# Shaping a minibinder for a bacterial YgiT-type zinc finger domain-containing protein

Target sequence: MSNNKTKYDYGKCHVCGEQMEERQIKQDFWLKGSLVVIEGVPAGVCPQCGEKVVRAEVGRQLATLVGNVKRARKARTISVPVLRYAKEVA

Starting binder sequence: SLRIYEFNVSFDAYDKKGNPVHVDWDVIVFAEEGSAIYFFFVFDGGQARIRQVPASSVKFSRKSIRRKAKQEAQLVYAKNFGRVKYIN

A model of the two together, with the target as the first chain:
Amino acid sequence: MSNNKTKYDYGKCHVCGEQMEERQIKQDFWLKGSLVVIEGVPAGVCPQCGEKVVRAEVGRQLATLVGNVKRARKARTISVPVLRYAKEVA
Amino acid sequence: SLRIYEFNVSFDAYDKKGNPVHVDWDVIVFAEEGSAIYFFFVFDGGQARIRQVPASSVKFSRKSIRRKAKQEAQLVYAKNFGRVKYIN
Repeated sequence: MSNNKTKYDYGKCHVCGEQMEERQIKQDFWLKGSLVVIEGVPAGVCPQCGEKVVRAEVGRQLATLVGNVKRARKARTISVPVLRYAKEVA
Repeated sequence: SLRIYEFNVSFDAYDKKGNPVHVDWDVIVFAEEGSAIYFFFVFDGGQARIRQVPASSVKFSRKSIRRKAKQEAQLVYAKNFGRVKYIN
């Protein structure tokens, strides 16, 4: 059977030593005037402690996507409620 | 007015076995005045850890952001990889 040699080995978690597992994550960026969410980001995630790493290539791609968000042709938007803790519990 | 910086940060350190090493990491930063600043530190194995710092933690200038990037890289190293060799 053909092997998935393109599967990237994220190695061990630098915090706890557990084997990192490949997952797709959502990464949010809080920018002036907006919240940008990028879905489907390939990442290594520690199953024990939740630490996350991305390949350097992916990191550069994220920077490019964030830098070009105003020109995203078909970016879906969502409504996000914003609550103020003091008003909600006082 | 999002700015994207690419820095190289370097410093001397020790690994977990106590051997001296010279750390040389690439950092991609994107920052917007008045917003959080995101650092992507590219370390050994070609992987990056994403760090976010509040806008209030650094003056919004290339020089200050570069200095902050080195400080944050040293904290990441000390927490995960070994011990930083600080020079007086």

The site on this YgiT-type protein includes a helix bearing Ala56, Arg60, Ala63 and Val66, and a strand and loop running from Phe29 to Lys32. It also takes in the target's Glu51 to Arg55 strand and its loop residues Tyr8 and His14. The 88-residue binder meets this surface mainly with strands and loops.

Every structure and effect described here is predicted, and none rests on a binding measurement. Each design is compared with the parent, the best design so far, and its mutations carry forward only if it ranks higher.

## Along the target helix

Q: Binder Gly46, in a loop, makes a backbone-to-backbone hydrogen bond with target Ala56. What does p.Gly46Phe do?

A: Predicted affinity increases greatly, and this design becomes the parent. The hydrogen bond persists while the binder shifts: its Ile28, Glu32 and Phe39 now meet target Ala63, Leu31 and Phe29, respectively, and its Tyr38 leaves target Phe29 and Trp30. The new ring has no steady contact of its own, so the benefit may be indirect, perhaps through a less flexible loop.

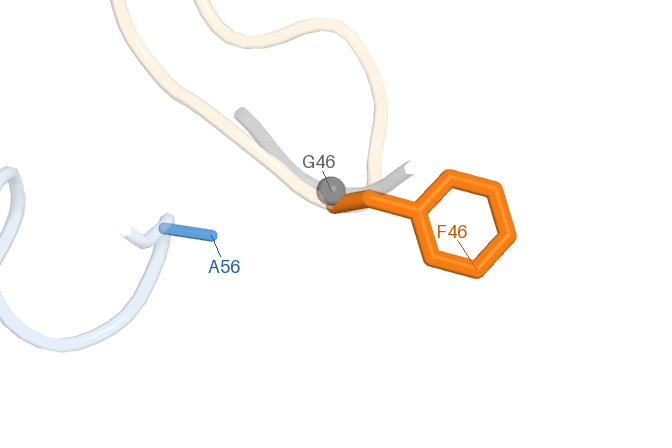
The p.Gly46Phe site beside target Ala56, with the old residue in gray, the new in orange and target residues in blue. Only one of the repeated predictions is pictured each time, with dashes for its possible hydrogen bonds; the description keeps to bonds found in a majority of the models.

Q: Binder loop residue Lys16 hydrogen-bonds to target His14, and binder Phe30, on strand 2, lies against target Ala63, Val66 and Gly67. How does p.Lys16Gln with p.Phe30Leu fare?

A: It ranks higher, and both mutations carry forward. Binder Gln16 has no steady contact, while Leu30 still touches target Ala63 and Val66. Binder Ile4 reaches target Gly67, binder Phe41 reaches target Gly59, and binder Asn80 takes up a hydrogen bond to target His14. The smaller leucine may let the sheet settle against the helix, though neither mutation is tested alone.

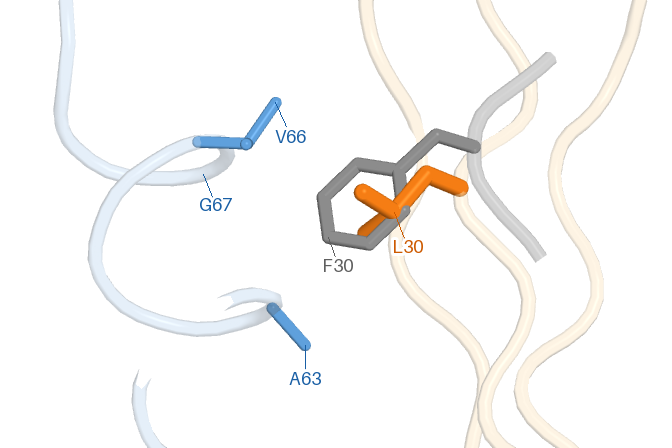
The p.Phe30Leu site with target Ala63, Val66 and Gly67.

Q: Binder Leu2, in a loop, grazes target Val66 and Gly67, while binder Phe41, on strand 3, nestles among target Phe29, Gly59, Leu62 and Ala63. What follows from p.Leu2Val with p.Phe41Ser?

A: The result is a far poorer predicted binder. Binder Val2 touches target Gly67, but Ser41 holds no steady contact, and binder Phe39 and Phe43 lose target Phe29 and Ala56, respectively. The likelier cause is the serine, too small and polar to cover this hydrophobic patch.

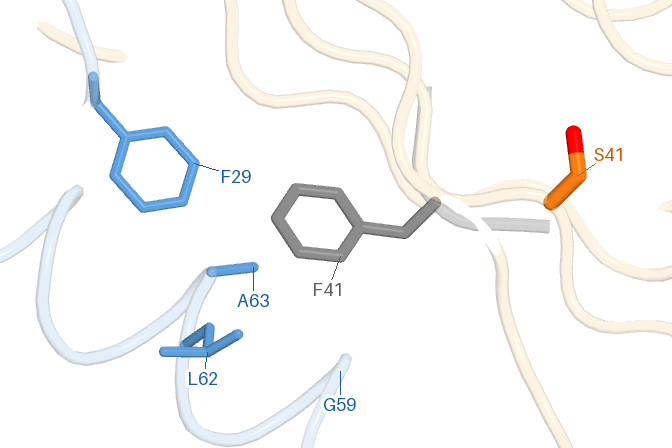
The p.Phe41Ser site with target Phe29, Gly59, Leu62 and Ala63.

## The target strand around Val54

Q: Binder Ala48, on strand 4, shares a backbone hydrogen bond with target Val54. What happens with p.Ala48Arg?

A: This design is far less likely to bind, by the model, and has no reliable placement on the target. With the backbones so close, there is probably little room for a long side chain.

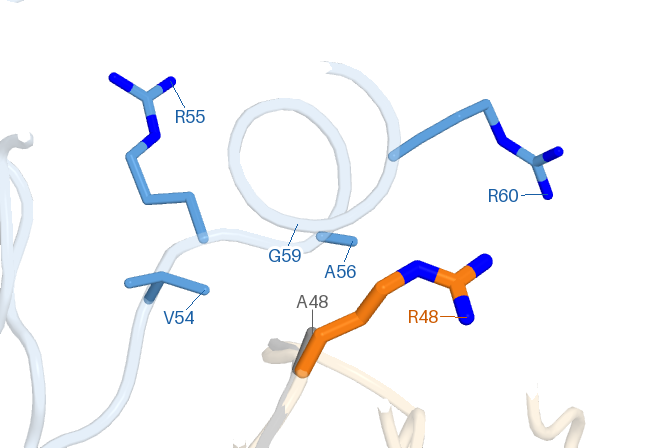
The p.Ala48Arg site with target Val54, Arg55, Ala56, Gly59 and Arg60.

Q: Binder loop residue Glu32 touches target Leu31 and Lys32 and hydrogen-bonds to the latter's backbone. What if p.Glu32Lys accompanies p.Ala48Lys, opposite target Val54?

A: The pair is predicted to destabilize the complex severely, and no dependable bound arrangement emerges. Crowding at binder position 48 could be enough, although repulsion from target Lys32 may contribute.

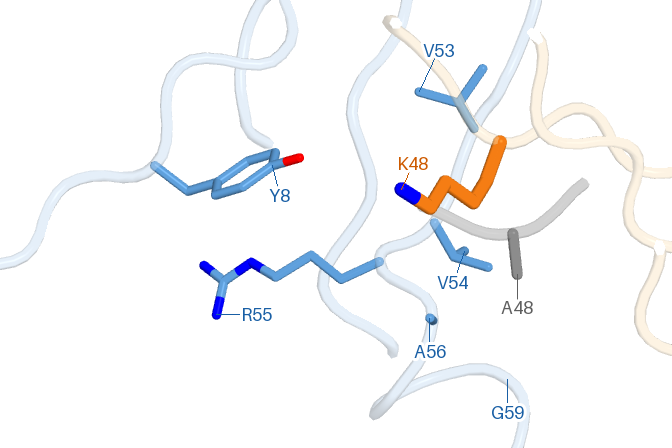
The p.Ala48Lys site with target Tyr8, Val53, Val54, Arg55, Ala56 and Gly59.

Q: Binder Ile28, on strand 2, rests on target Arg60 and Ala63, and binder Arg49, on strand 4, rests on target Val53. Where does p.Ile28Gln with p.Arg49Trp rank?

A: It ranks far lower. Binder Trp49 adds contact with target His14, but Gln28 loses target Ala63. The binder shifts, and its Glu6 and Asp26 lose their salt bridges to target Arg60. Either the bulky ring or the polar glutamine could unsettle the fit along the helix.

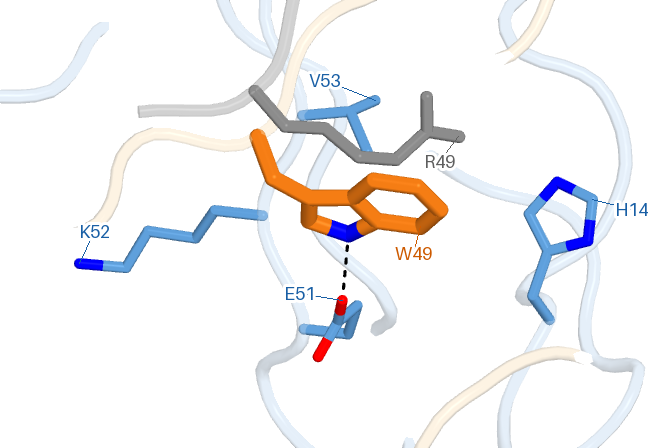
The p.Arg49Trp site with target His14, Glu51, Lys52 and Val53.

Q: Binder Glu33, in a loop, only brushes target Lys32. What comes of pairing p.Glu33Phe with p.Arg49Gln, at the contact with target Val53?

A: Predicted affinity decreases sharply. Binder Phe33 remains peripheral and Gln49 hydrogen-bonds to target Glu51, while binder Phe39 and Phe41 both lose target Phe29. That lost aromatic packing may explain the drop, but it cannot be assigned to either mutation.

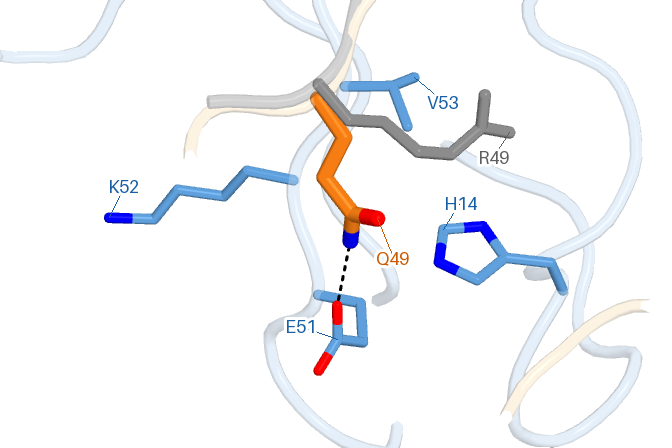
The p.Arg49Gln site with target His14, Glu51, Lys52 and Val53.

## Around target His14 and Lys32

Q: Binder Asn80, in the helix, touches and hydrogen-bonds to target His14, and binder Phe46 bonds through its backbone to target Ala56. What does p.Asn80Tyr do alongside the reversal p.Phe46Gly?

A: The ranking hardly moves, so the parent stays. Binder Gly46 keeps the backbone bond, and Tyr80 lies against target His14, Val15 and Glu51, hydrogen-bonding to the histidine and glutamate. Since phenylalanine at binder position 46 helps greatly on its own, the tyrosine may be offsetting its removal.

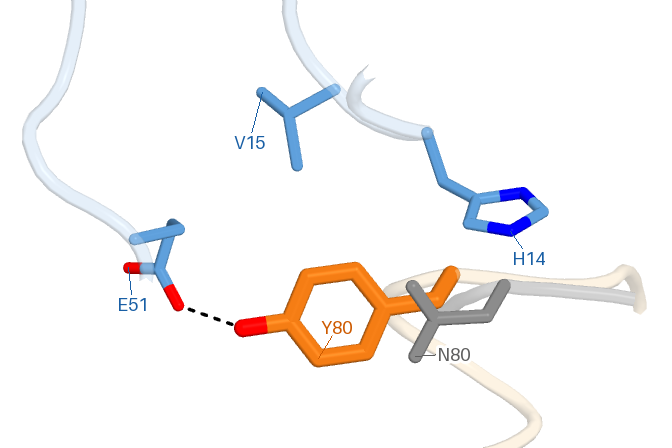
The p.Asn80Tyr site with target His14, Val15 and Glu51.

Q: Binder Gly34 sits in a loop, just within reach of target Lys32. What is the effect of p.Gly34Gln?

A: It yields a much poorer predicted binder with no trustworthy docked position. So faint a contact does not explain this. The turn may need a backbone shape that glycine adopts more easily.

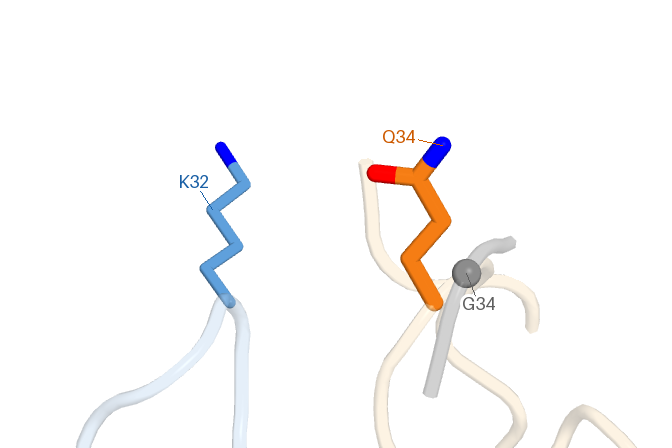
The p.Gly34Gln site with target Lys32.

Q: Binder Phe39, on strand 3, leans on target Phe29, and binder Ala48 pairs with target Val54. How does p.Phe39Met with p.Ala48Ile compare?

A: It ranks far below the parent, and its placement is too uncertain to read contacts from. Isoleucine is uncharged, so bulk is the simplest explanation common to the replacements at binder position 48. Losing the aromatic ring at 39 may add to the cost.

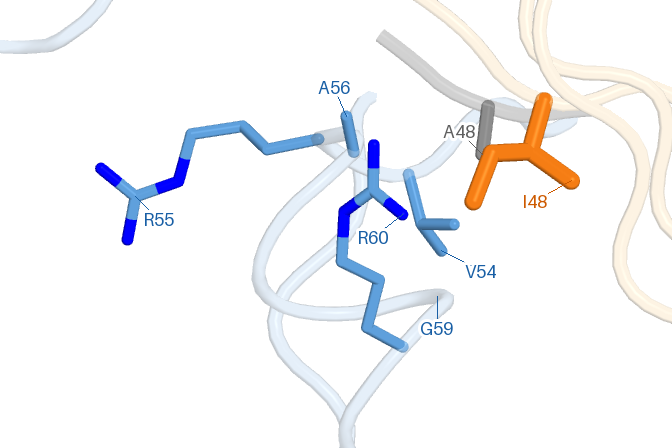
The p.Ala48Ile site with target Val54, Arg55, Ala56, Gly59 and Arg60.

Q: Binder Glu6, on strand 1, forms a salt bridge with target Arg60, and binder Lys79, in the helix, skims target His14. What about p.Glu6His with p.Lys79Tyr?

A: Predicted affinity is about the same, and neither mutation is kept. Binder His6 loses the salt bridge, while Tyr79 meets target Val15. Loss and gain may cancel, or both may be minor.

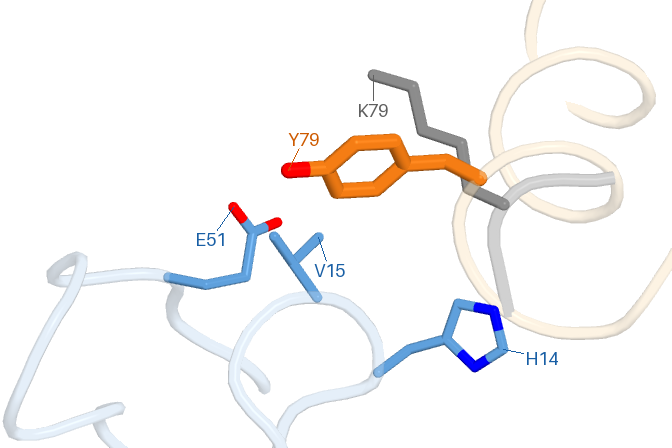
The p.Lys79Tyr site with target His14, Val15 and Glu51.

Q: On binder strand 3, Ile37 has no lasting target contact and Phe39 touches target Phe29. What do p.Ile37Tyr and p.Phe39Tyr do together?

A: They are predicted to stabilize the complex, and this design becomes the parent. Binder Tyr37 lies against target Trp30, while binder Tyr39 keeps target Phe29 and hydrogen-bonds to the Trp30 backbone. Tyrosine plausibly suits this strand by offering both a ring and a hydroxyl, though each mutation's share is unknown.

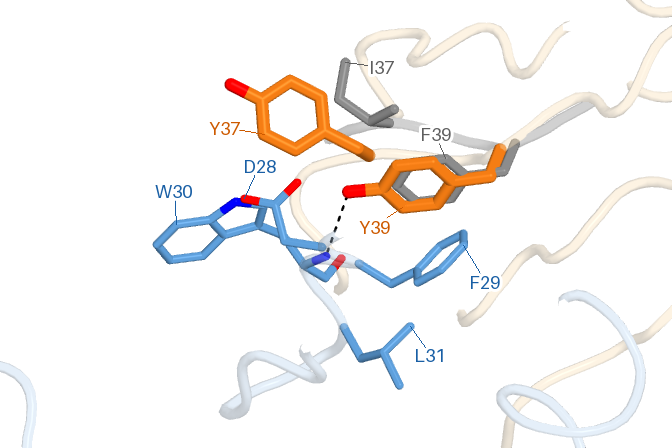
The p.Ile37Tyr and p.Phe39Tyr sites with target Asp28, Phe29, Trp30 and Leu31.

## Binder strands 3 and 4 and their surroundings

Q: Binder Phe41 contacts target Phe29, Gly59, Leu62 and Ala63. Binder Gln47, on strand 4, touches target Val53 and hydrogen-bonds to target Tyr8 and the Tyr10 backbone. How does p.Phe41Ile with p.Gln47Lys rank?

A: It is roughly level with the parent, which stays. Binder Ile41 only grazes target Gly59 and Ala63, and Lys47 lies along target Tyr8, Tyr10 and Val53 without the hydrogen bonds. The contacts do not readily explain this tolerance. Perhaps isoleucine preserves hydrophobic cover that serine cannot.

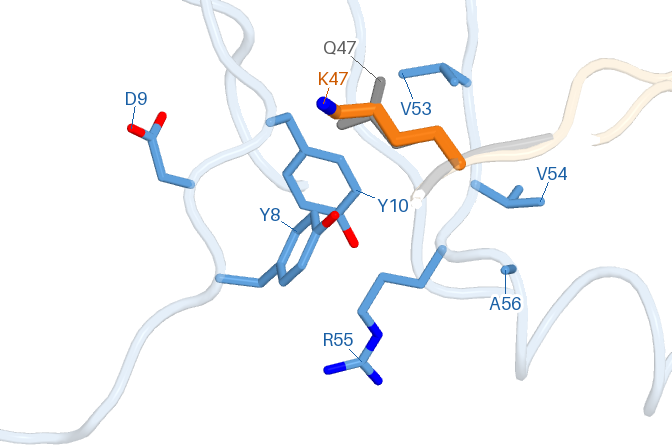
The p.Gln47Lys site with target Tyr8 to Tyr10 and Val53 to Ala56.

Q: What if binder Gln47, with those same links to target Tyr8, Tyr10 and Val53, changes alone through p.Gln47Glu?

A: The design is about as likely to bind, by the model, and is not kept. Binder Glu47 loses the bond to target Tyr10, retains the one to Tyr8, and touches target Val53 and Val54. Charge seems to matter little here.

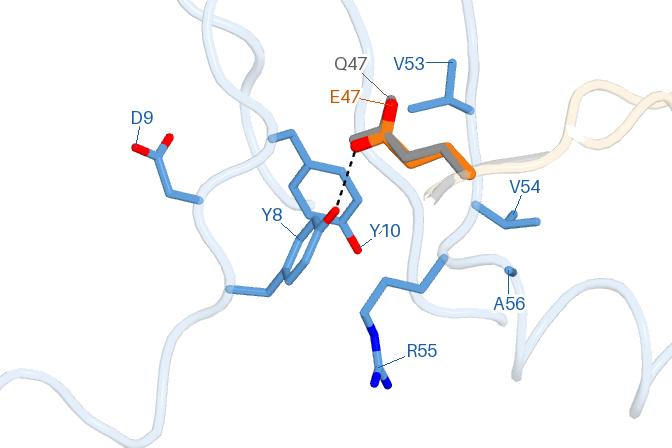
The p.Gln47Glu site with target Tyr8 to Tyr10 and Val53 to Ala56.

Q: Binder Glu32 touches target Lys32 and bonds to its backbone, while binder Phe43, on strand 3, covers target Ala56, Gly59 and Arg60. What results from p.Glu32Asp with p.Phe43Met?

A: Predicted affinity holds about steady, leaving the parent in place. Binder Asp32 keeps the hydrogen bond, touches target Leu31 and forms a salt bridge with target Lys70. Binder Met43 still reaches target Ala56 and Arg60. Each replacement probably retains enough of the original chemistry, acidic or hydrophobic.

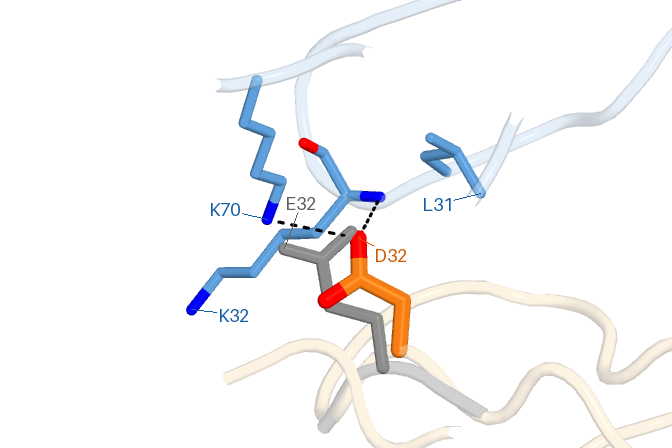
The p.Glu32Asp site with target Leu31, Lys32 and Lys70.

Q: Binder Arg49 rests against target Val53. What does p.Arg49Lys change?

A: The rank is essentially unchanged, and the parent stands. Binder Lys49 exchanges that contact for a salt bridge with target Glu51, apparently an even trade.

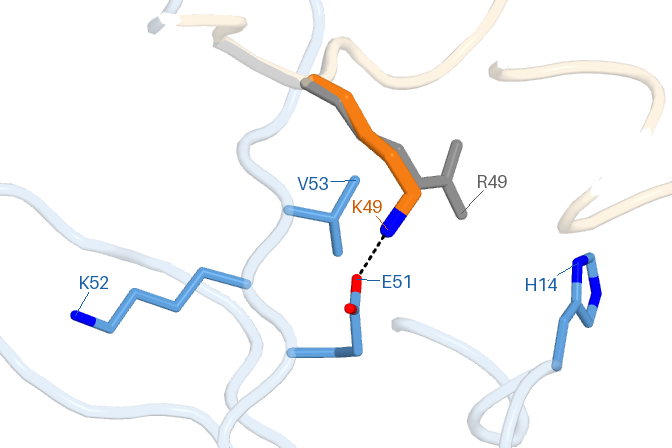
The p.Arg49Lys site with target His14, Glu51, Lys52 and Val53.

## The whole interface

The best design carries p.Lys16Gln, p.Phe30Leu, p.Ile37Tyr, p.Phe39Tyr and p.Gly46Phe. It ranks far higher than the start, and its interface is predicted with confidence.

Final binder sequence: SLRIYEFNVSFDAYDQKGNPVHVDWDVIVLAEEGSAYYYFFVFDGFQARIRQVPASSVKFSRKSIRRKAKQEAQLVYAKNFGRVKYIN

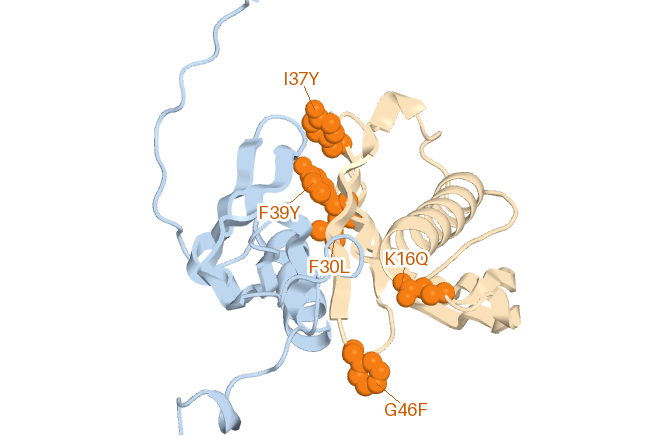
The final complex, with the target in pale blue, the binder in pale orange and side chains that differ from the start as orange spheres.

The predictions favor a hydrophobic sheet face against the target's helix and Phe29, built from binder Ile28, Leu30, Phe41 and Phe43. Isoleucine at 41 and methionine at 43 are tolerated in paired mutations. Binder Glu6 and Asp26 supply acidic partners for target Arg60, and binder Tyr37 and Tyr39 are favored together along target Phe29 and Trp30.

At the backbone contacts with target Ala56 and Val54, the predictions favor phenylalanine at binder position 46 and a small alanine at 48. Binder position 47 accepts glutamine, glutamate or lysine, and 49 accepts arginine or lysine.

They disfavor bulk at binder position 48 and glutamine in place of binder Gly34. Less certainly, because the evidence comes from paired mutations, they also disfavor polar residues at binder positions 28 and 41 and loss of the positive charge at 49.